Q: Which residue stands out at this site?

A: A histidine on one of the target's helices, against which the starting minibinder gathers aromatic and aliphatic side chains. The target is a bacterial AsnC family transcriptional regulator. Every structure and outcome here is computed, and none rests on a binding measurement.

Q: The target sequence is: MQRDEIQYRILKILQDHPELSQRELAERLGVSVGSAHYSLRALIDKGWVKAGNFARSENKTRYLYKLTPHGVAEKARLARAFLKRKREEHAAIQAEIAALEEELRQSR

The starting binder, 93 residues long, is: MSDEEEDEAYDYLFEFGEKSPNLDELFEDIDFGIDNEEPDRAMALLGLGYKALKEGDKNATPEEFLSKIKDEELREKFKPIFDLMFETYKKAQ

This is the structural model for those sequences.
């Protein structure tokens, strides 16, 4: 998975579910937990995500991962770049399908 | 390892990383993959090491956790990370 794609997906997931554990985030991304951890730290270092503790009913605390205003803006930029790339892939797939349909029509 | 133990381990690892700004350089050479759980286990072990230090386990050593990493090449990559973690914690005391 390309780095900008994984960054976009992390920002999208966290915007909706800031309470997810790193393991749960990795499950949603389809990557290893270590990869998710590393990517998350990179986003925090960039100032796109802010981590904070929150208390539960017991003494245990978990981290909450929230997008900063800068992170929201970067998510939008990444979304546009990802959309452009996906449209290019879709066009290439459509061309492949058309070529195969033509080949099969001609051989019949 | 249970899902709750793994979640806790990664929370501690995250906390350690926040206190050690050079940590990311040490992870650059580690190849994380969905089909290879050994790097993930090593990361969790690092988190558990930090937990042991925070809980005051005076018997905790880097070798205790490093010995649980079966892949020798991976163990060598994590050794400086564990050493840094234990050294950093001792200096903070």

Each mutant is compared with the reference, meaning the best design so far. What does the binder swap F32T do?

A: Phe32 sits in a binder loop and rests against the target's Gly34 and Ser35. The swap is predicted to impair binding. The mutant cannot be placed reliably, so its contacts are unknown, but a small threonine probably cannot cover that shallow surface as a flat ring does.

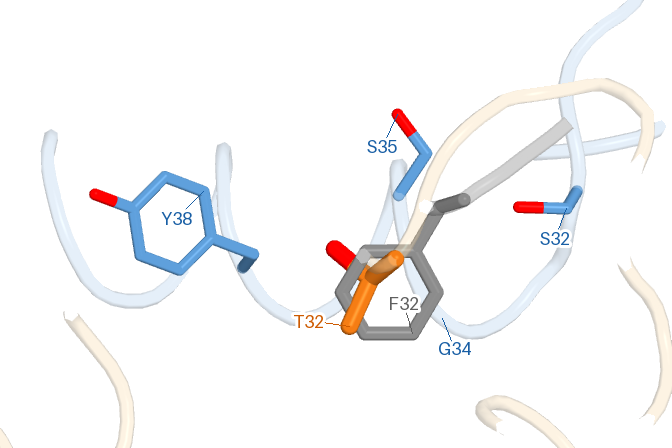
F32T, with the old side chain in gray, the new one in orange, and target residues Ser32, Gly34, Ser35 and Tyr38 in blue. Only one of the repeated predictions is pictured each time, with dashes for its possible hydrogen bonds; the description keeps to bonds found in a majority of the models.

Q: What about D7S, in the binder's first helix?

A: Asp7 hydrogen-bonds to the target's Ser21 and forms a salt bridge with its Arg23. Predicted affinity decreases sharply, and no dependable pose emerges. Serine can still make hydrogen bonds, but it is shorter and neutral, so it presumably cannot hold both partners.

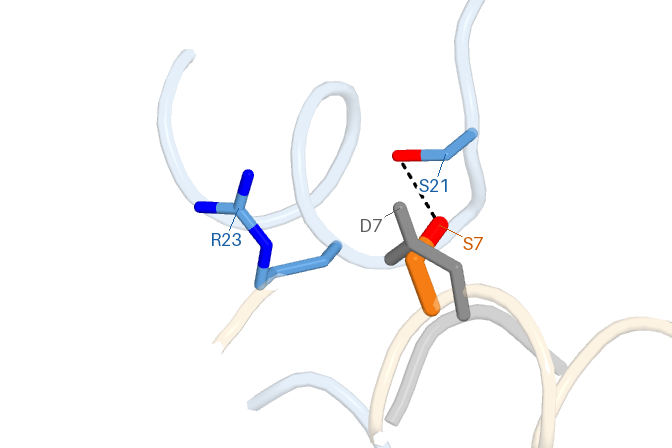
D7S beside target residues Ser21 and Arg23.

Q: And D3E, Y10S and I34Y together?

A: Asp3 pairs with the target's Arg23, and the loop residue Ile34 touches its Val31. Tyr10 lies against target Gln22, Val33 and that histidine, His37, with a backbone hydrogen bond to Gln22. This mutant scores far below the reference and has no trustworthy placement. Losing the large ring is a plausible cause, though the swaps cannot be separated.

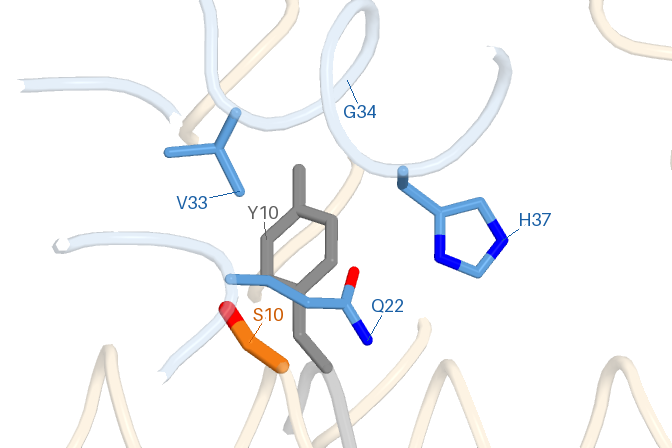
Y10S with target residues Gln22, Val33, Gly34 and His37.

Q: How does the combination of E8W, L13S and F32V fare?

A: In the first helix, Glu8 only grazes the target's Lys60, while Leu13 leans on its His37. Phe32 covers target Gly34 and Ser35. Computed binding goes down steeply, leaving the pose uncertain. Shrinking two hydrophobic side chains may strip away useful packing, but the added tryptophan could also contribute.

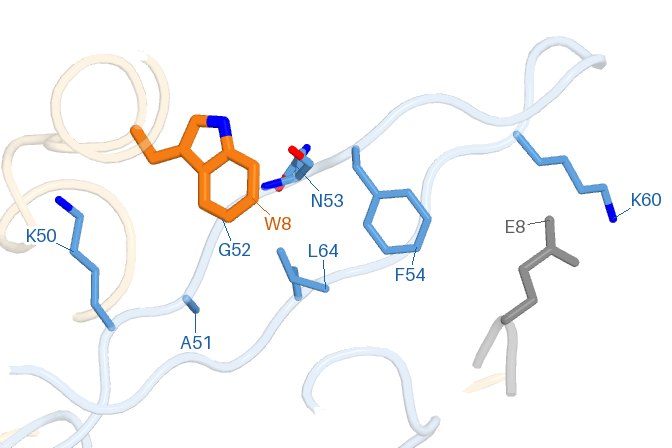
E8W, with the mutant laid onto the reference pose, near target residues including Phe54, Lys60 and Leu64.

Q: What happens with E6G?

A: Glu6, also in the first helix, lies against the target's Arg23. The mutant is far inferior by the score, and its position on the target is unresolved. Glycine removes a negative side chain beside the arginine and tends to loosen helices, and either effect might matter.

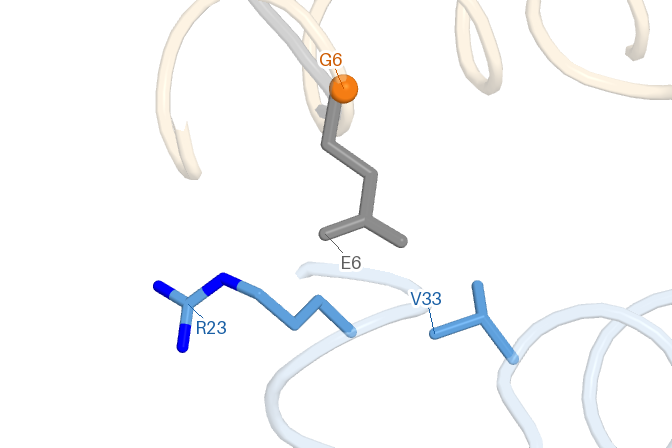
E6G near target residues Arg23 and Val33.

Q: Suppose the swaps are D3L, E8R and I34V?

A: Asp3 makes its salt bridge to target Arg23, Glu8 brushes target Lys60, and Ile34 meets target Val31. Together the swaps are predicted to impair binding severely. With no reliable structure, I can only infer that removing acids and adding an arginine suits these basic target residues poorly. No single swap can be blamed.

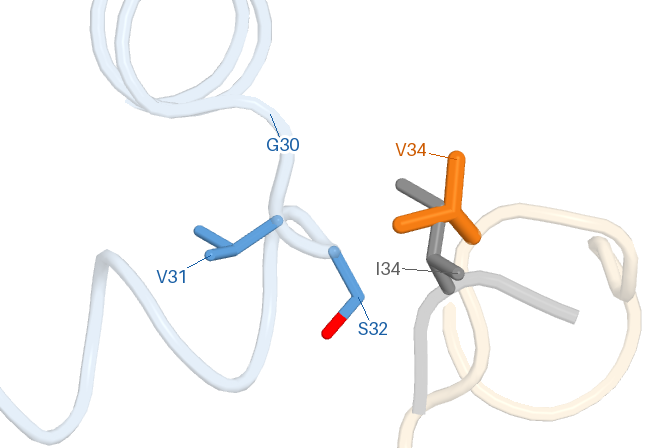
I34V with target residues Gly30, Val31 and Ser32.

Q: What does E8W do alone?

A: Glu8 has just that glancing contact with the target's Lys60. Predicted affinity decreases, and the mutant has no clear pose. So faint a contact does not explain the result, although lost charge or added bulk might. The drop is smaller than when L13S and F32V accompany it, suggesting that one or both add a cost.

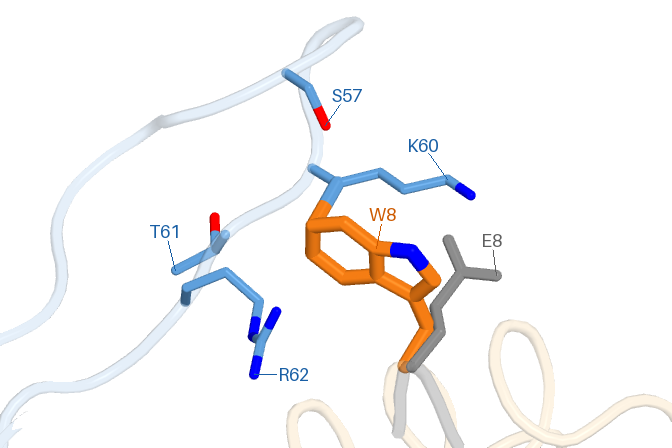
E8W near target residues Ser57, Lys60, Thr61 and Arg62.

Q: How about D3E with Y10L and L13M?

A: Asp3 engages the target's Arg23, while Tyr10 and Leu13 both touch its His37, the tyrosine also reaching its Gln22 and Val33. The mutant scores far below the starting design, which is still the reference. Its contacts cannot be assigned. Similar charge and hydrophobicity may not make up for altered shape, but both mutants lacking the ring also carry D3E, so the cause stays open.

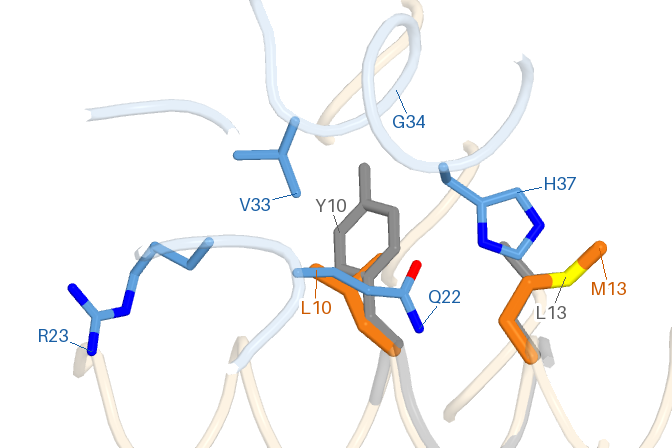
Y10L and L13M, with the mutant laid onto the reference pose, beside target residues Gln22, Arg23, Val33, Gly34 and His37.

Q: What comes of E18M?

A: Glu18, further along the first helix, forms a salt bridge with the target's Arg41. The swap is predicted to improve binding, and this mutant becomes the reference. Met18 settles against the target's Ile44. An exposed salt bridge often yields little because water competes for both charges, so covering a hydrophobic side chain may be the better trade.

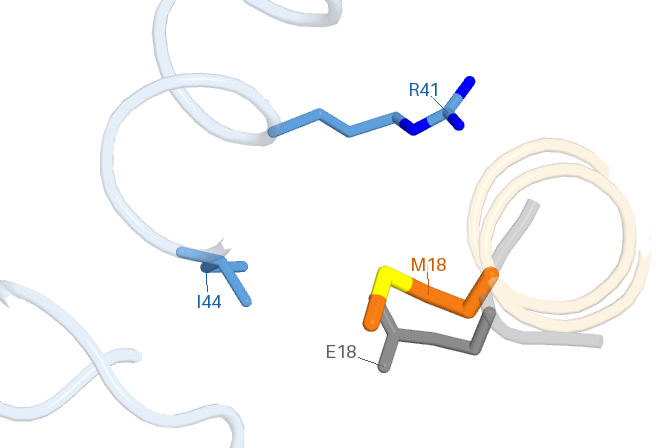
E18M with target residues Arg41 and Ile44.

Q: With Met18 carried forward, what does D24H do?

A: Asp24, in the second helix, also pairs with the target's Arg41. Computed binding goes down. His24 rests against target Tyr38 and Arg41 without the salt bridge, while the binder's Phe14 loses touch with that arginine and its Met18 with target Ile44. The aspartate may hold the arginine in a position that supports the surrounding packing.

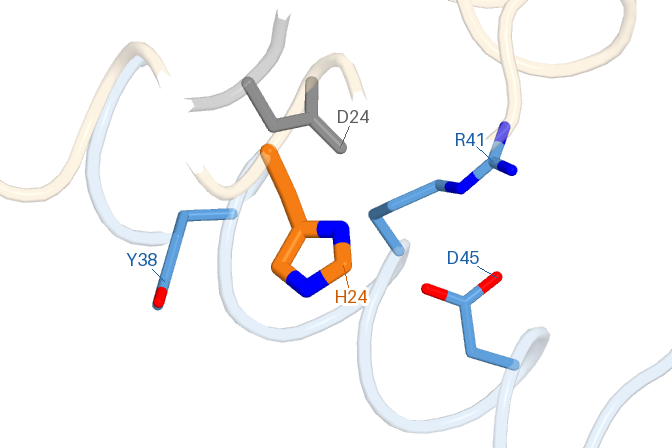
D24H among target residues Tyr38, Arg41 and Asp45.

Q: And D11T, G17A and F32K in one mutant?

A: In this reference, Asp11 touches target Tyr63 and makes a salt bridge with target Arg62. Gly17 has a backbone hydrogen bond to target Arg41, and Phe32 lies on target Gly34. The mutant is inferior by the score. It adopts a different pose, in which Thr11 and Lys32 have no consistent partners and the Ala17 backbone bonds to target Arg80. The combined losses probably weaken the original arrangement, with each swap's share unknown.

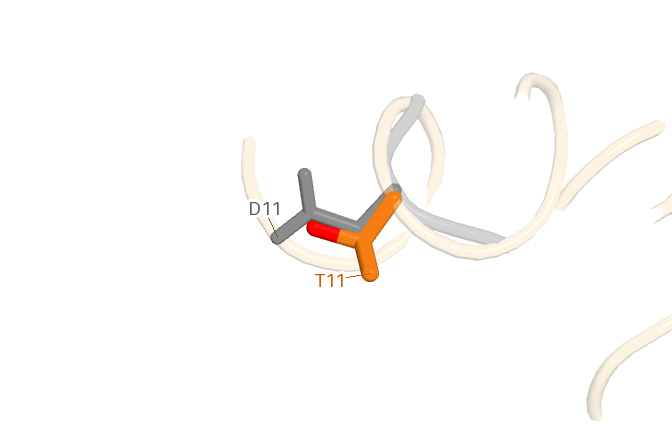
D11T, with the old binder laid onto the new pose and no target residue close enough to draw.

Q: What is the outcome for E8Q, F14R and I34V?

A: Glu8 skims the target's Arg62, and Ile34 meets its Gly30 and Val31. Phe14 nestles among target His37, Arg41, Ile44, Ala51, Tyr63 and Tyr65. Predicted affinity decreases greatly, with no credible pose. Putting a positive charge into a largely hydrophobic pocket beside an arginine is a likely problem, though the other swaps may contribute.

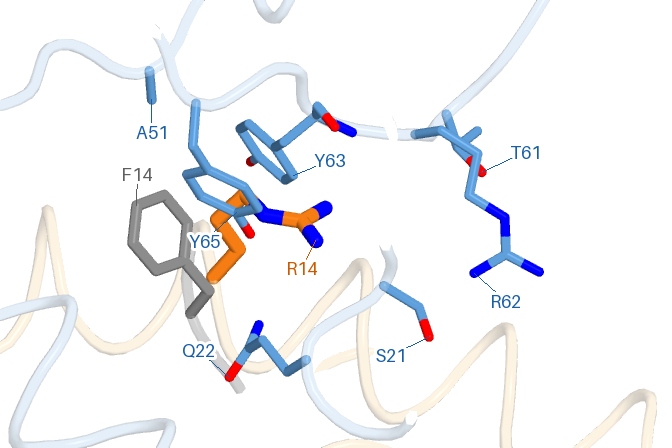
F14R, with the mutant laid onto the reference pose, near target residues including Ala51, Tyr63 and Tyr65.

Q: What does E15M do?

A: Glu15, in the first helix, makes only marginal contact with the target's Tyr63. The swap is predicted to impair binding heavily. Met15 engages that tyrosine no better, and other interactions disappear: the Asp11 salt bridge to target Arg62, the Gly17 hydrogen bond to target Arg41, and the Met18 contact with target Ile44. The cost seems indirect, perhaps from a shift in how the helix sits.

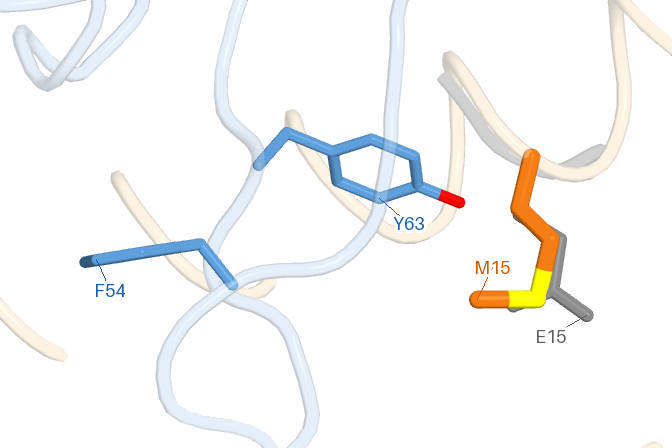
E15M near target residues Phe54 and Tyr63.

Q: How does Y10F compare?

A: Tyr10 lies across the target's Gln22, Val33 and His37, and the swap removes its hydroxyl. The mutant scores far below the reference. Phe10 keeps those contacts and the backbone hydrogen bond, and both it and the binder's Met43 now touch target Gly34, while Met18 leaves target Ile44. These changes hardly explain so large a drop. The hydroxyl may suit the partly polar surroundings.

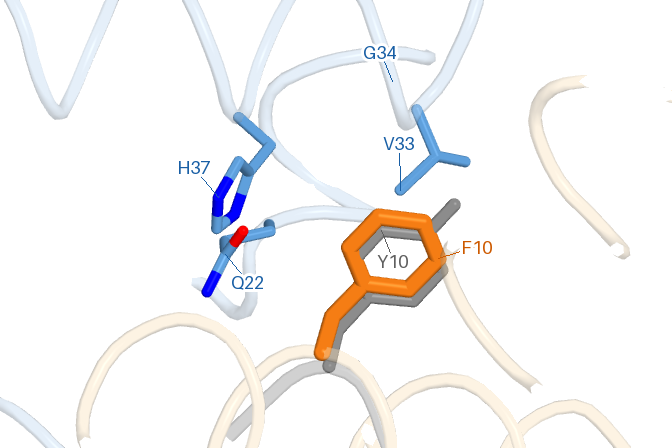
Y10F with target residues Gln22, Val33, Gly34 and His37.

Q: And E6R?

A: Glu6 rests on the target's Arg23. Computed binding goes down by a wide margin, and the mutant cannot be positioned with confidence. Repulsion between the arginines is plausible. Since glycine also fares badly here, losing the negative charge may be the common cause.

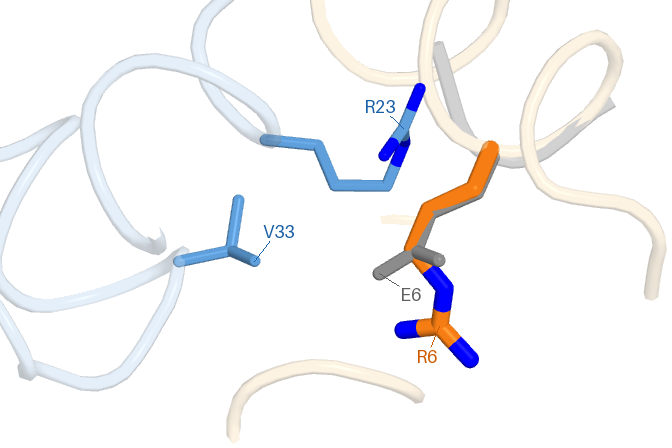
E6R beside target residues Arg23 and Val33.

Q: What about F14L, E28K and G33K?

A: Phe14 occupies the target pocket around Ile44, Tyr63 and Tyr65. Glu28, in the second helix, has no lasting target contact, and the loop residue Gly33 just brushes target Ser32. Predicted affinity increases, making this mutant the reference.

Leu14 keeps the pocket contacts except target Ala51, and neither lysine gains a partner. Met18 now reaches target Tyr63, while Glu6 comes away from target Arg23. Leucine may preserve the hydrophobic fit while letting the helix settle differently, but no swap is isolated, so the gain belongs to the set.

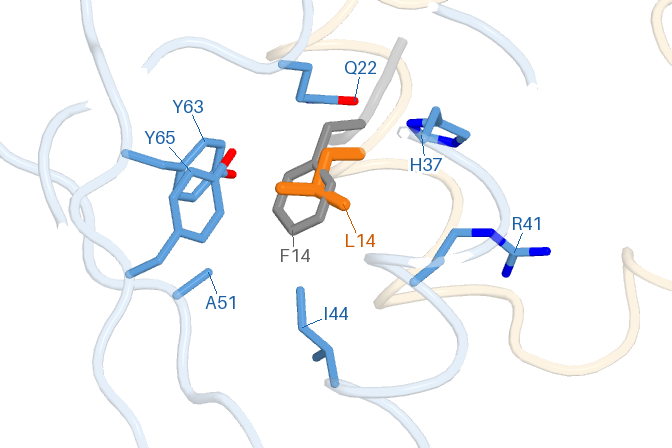
F14L among target residues including His37, Arg41, Ile44, Ala51, Tyr63 and Tyr65.

Q: With those swaps kept too, what does D35M do?

A: Asp35 is a binder loop residue with no regular partner on the target. The mutant is inferior by the score. Met35 finds no partner either. The binder's Phe32 gains a backbone hydrogen bond to target Ser32, but its Phe27 loses target Tyr38 and its Ile34 loses target Val31. The aspartate may help shape the loop that positions these residues.

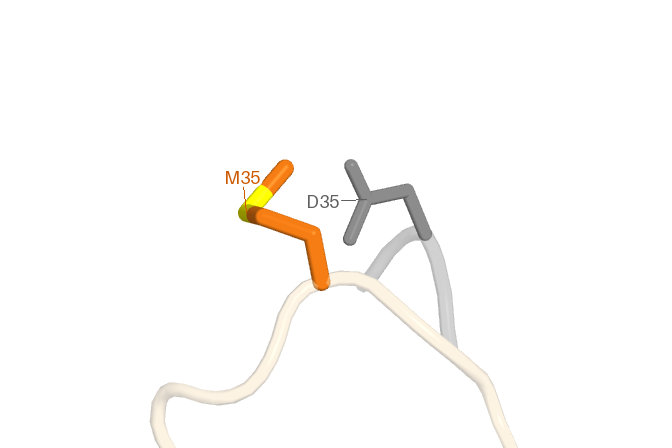
D35M, with no target residue near enough to be drawn.

Q: Which design is best overall?

A: The one carrying F14L, E18M, E28K and G33K. It scores far above the starting design, and its interface is predicted with confidence. Its sequence is: MSDEEEDEAYDYLLEFGMKSPNLDELFKDIDFKIDNEEPDRAMALLGLGYKALKEGDKNATPEEFLSKIKDEELREKFKPIFDLMFETYKKAQ

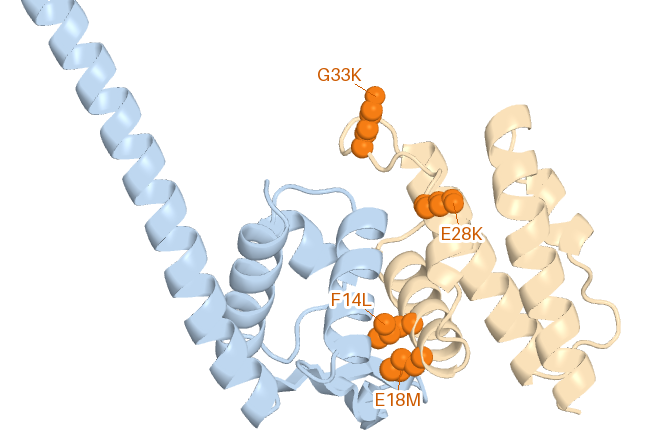
The whole final complex, with the target in pale blue, the binder in pale orange, and the side chains changed by F14L, E18M, E28K and G33K as orange spheres.

Q: What does this target want from a binder?

A: The predictions favor a first helix that is acidic at one end and hydrophobic further along. The binder's Asp3 and Asp7 pair with target Arg23, and glutamate is preferred to glycine or arginine at position 6. The binder's Tyr10, hydroxyl included, joins its Leu13 and Met43 around target His37. Position 14 suits a hydrophobic side chain, leucine in the best design, for the target pocket at Ile44, Tyr63 and Tyr65, and methionine is favored over glutamate at 18.

Beyond that helix, the favored binder keeps Asp24 paired with target Arg41, Phe32 over target Gly34 and Ser35, and Ile34 against target Val31. Its Phe27 meets target Tyr38, and its Asp40 hydrogen-bonds to target Ser32 and the backbone of target Val33 and Gly34, though no swap probes binder positions 27, 40 or 43.

The predictions argue against removing acids near target Arg23, shrinking the binder's Phe32 and, less certainly, placing a charge at position 14. They also disfavor hydrophobic replacements for the binder's Glu8, Glu15 and Asp35, even though those residues make little or no contact with the target.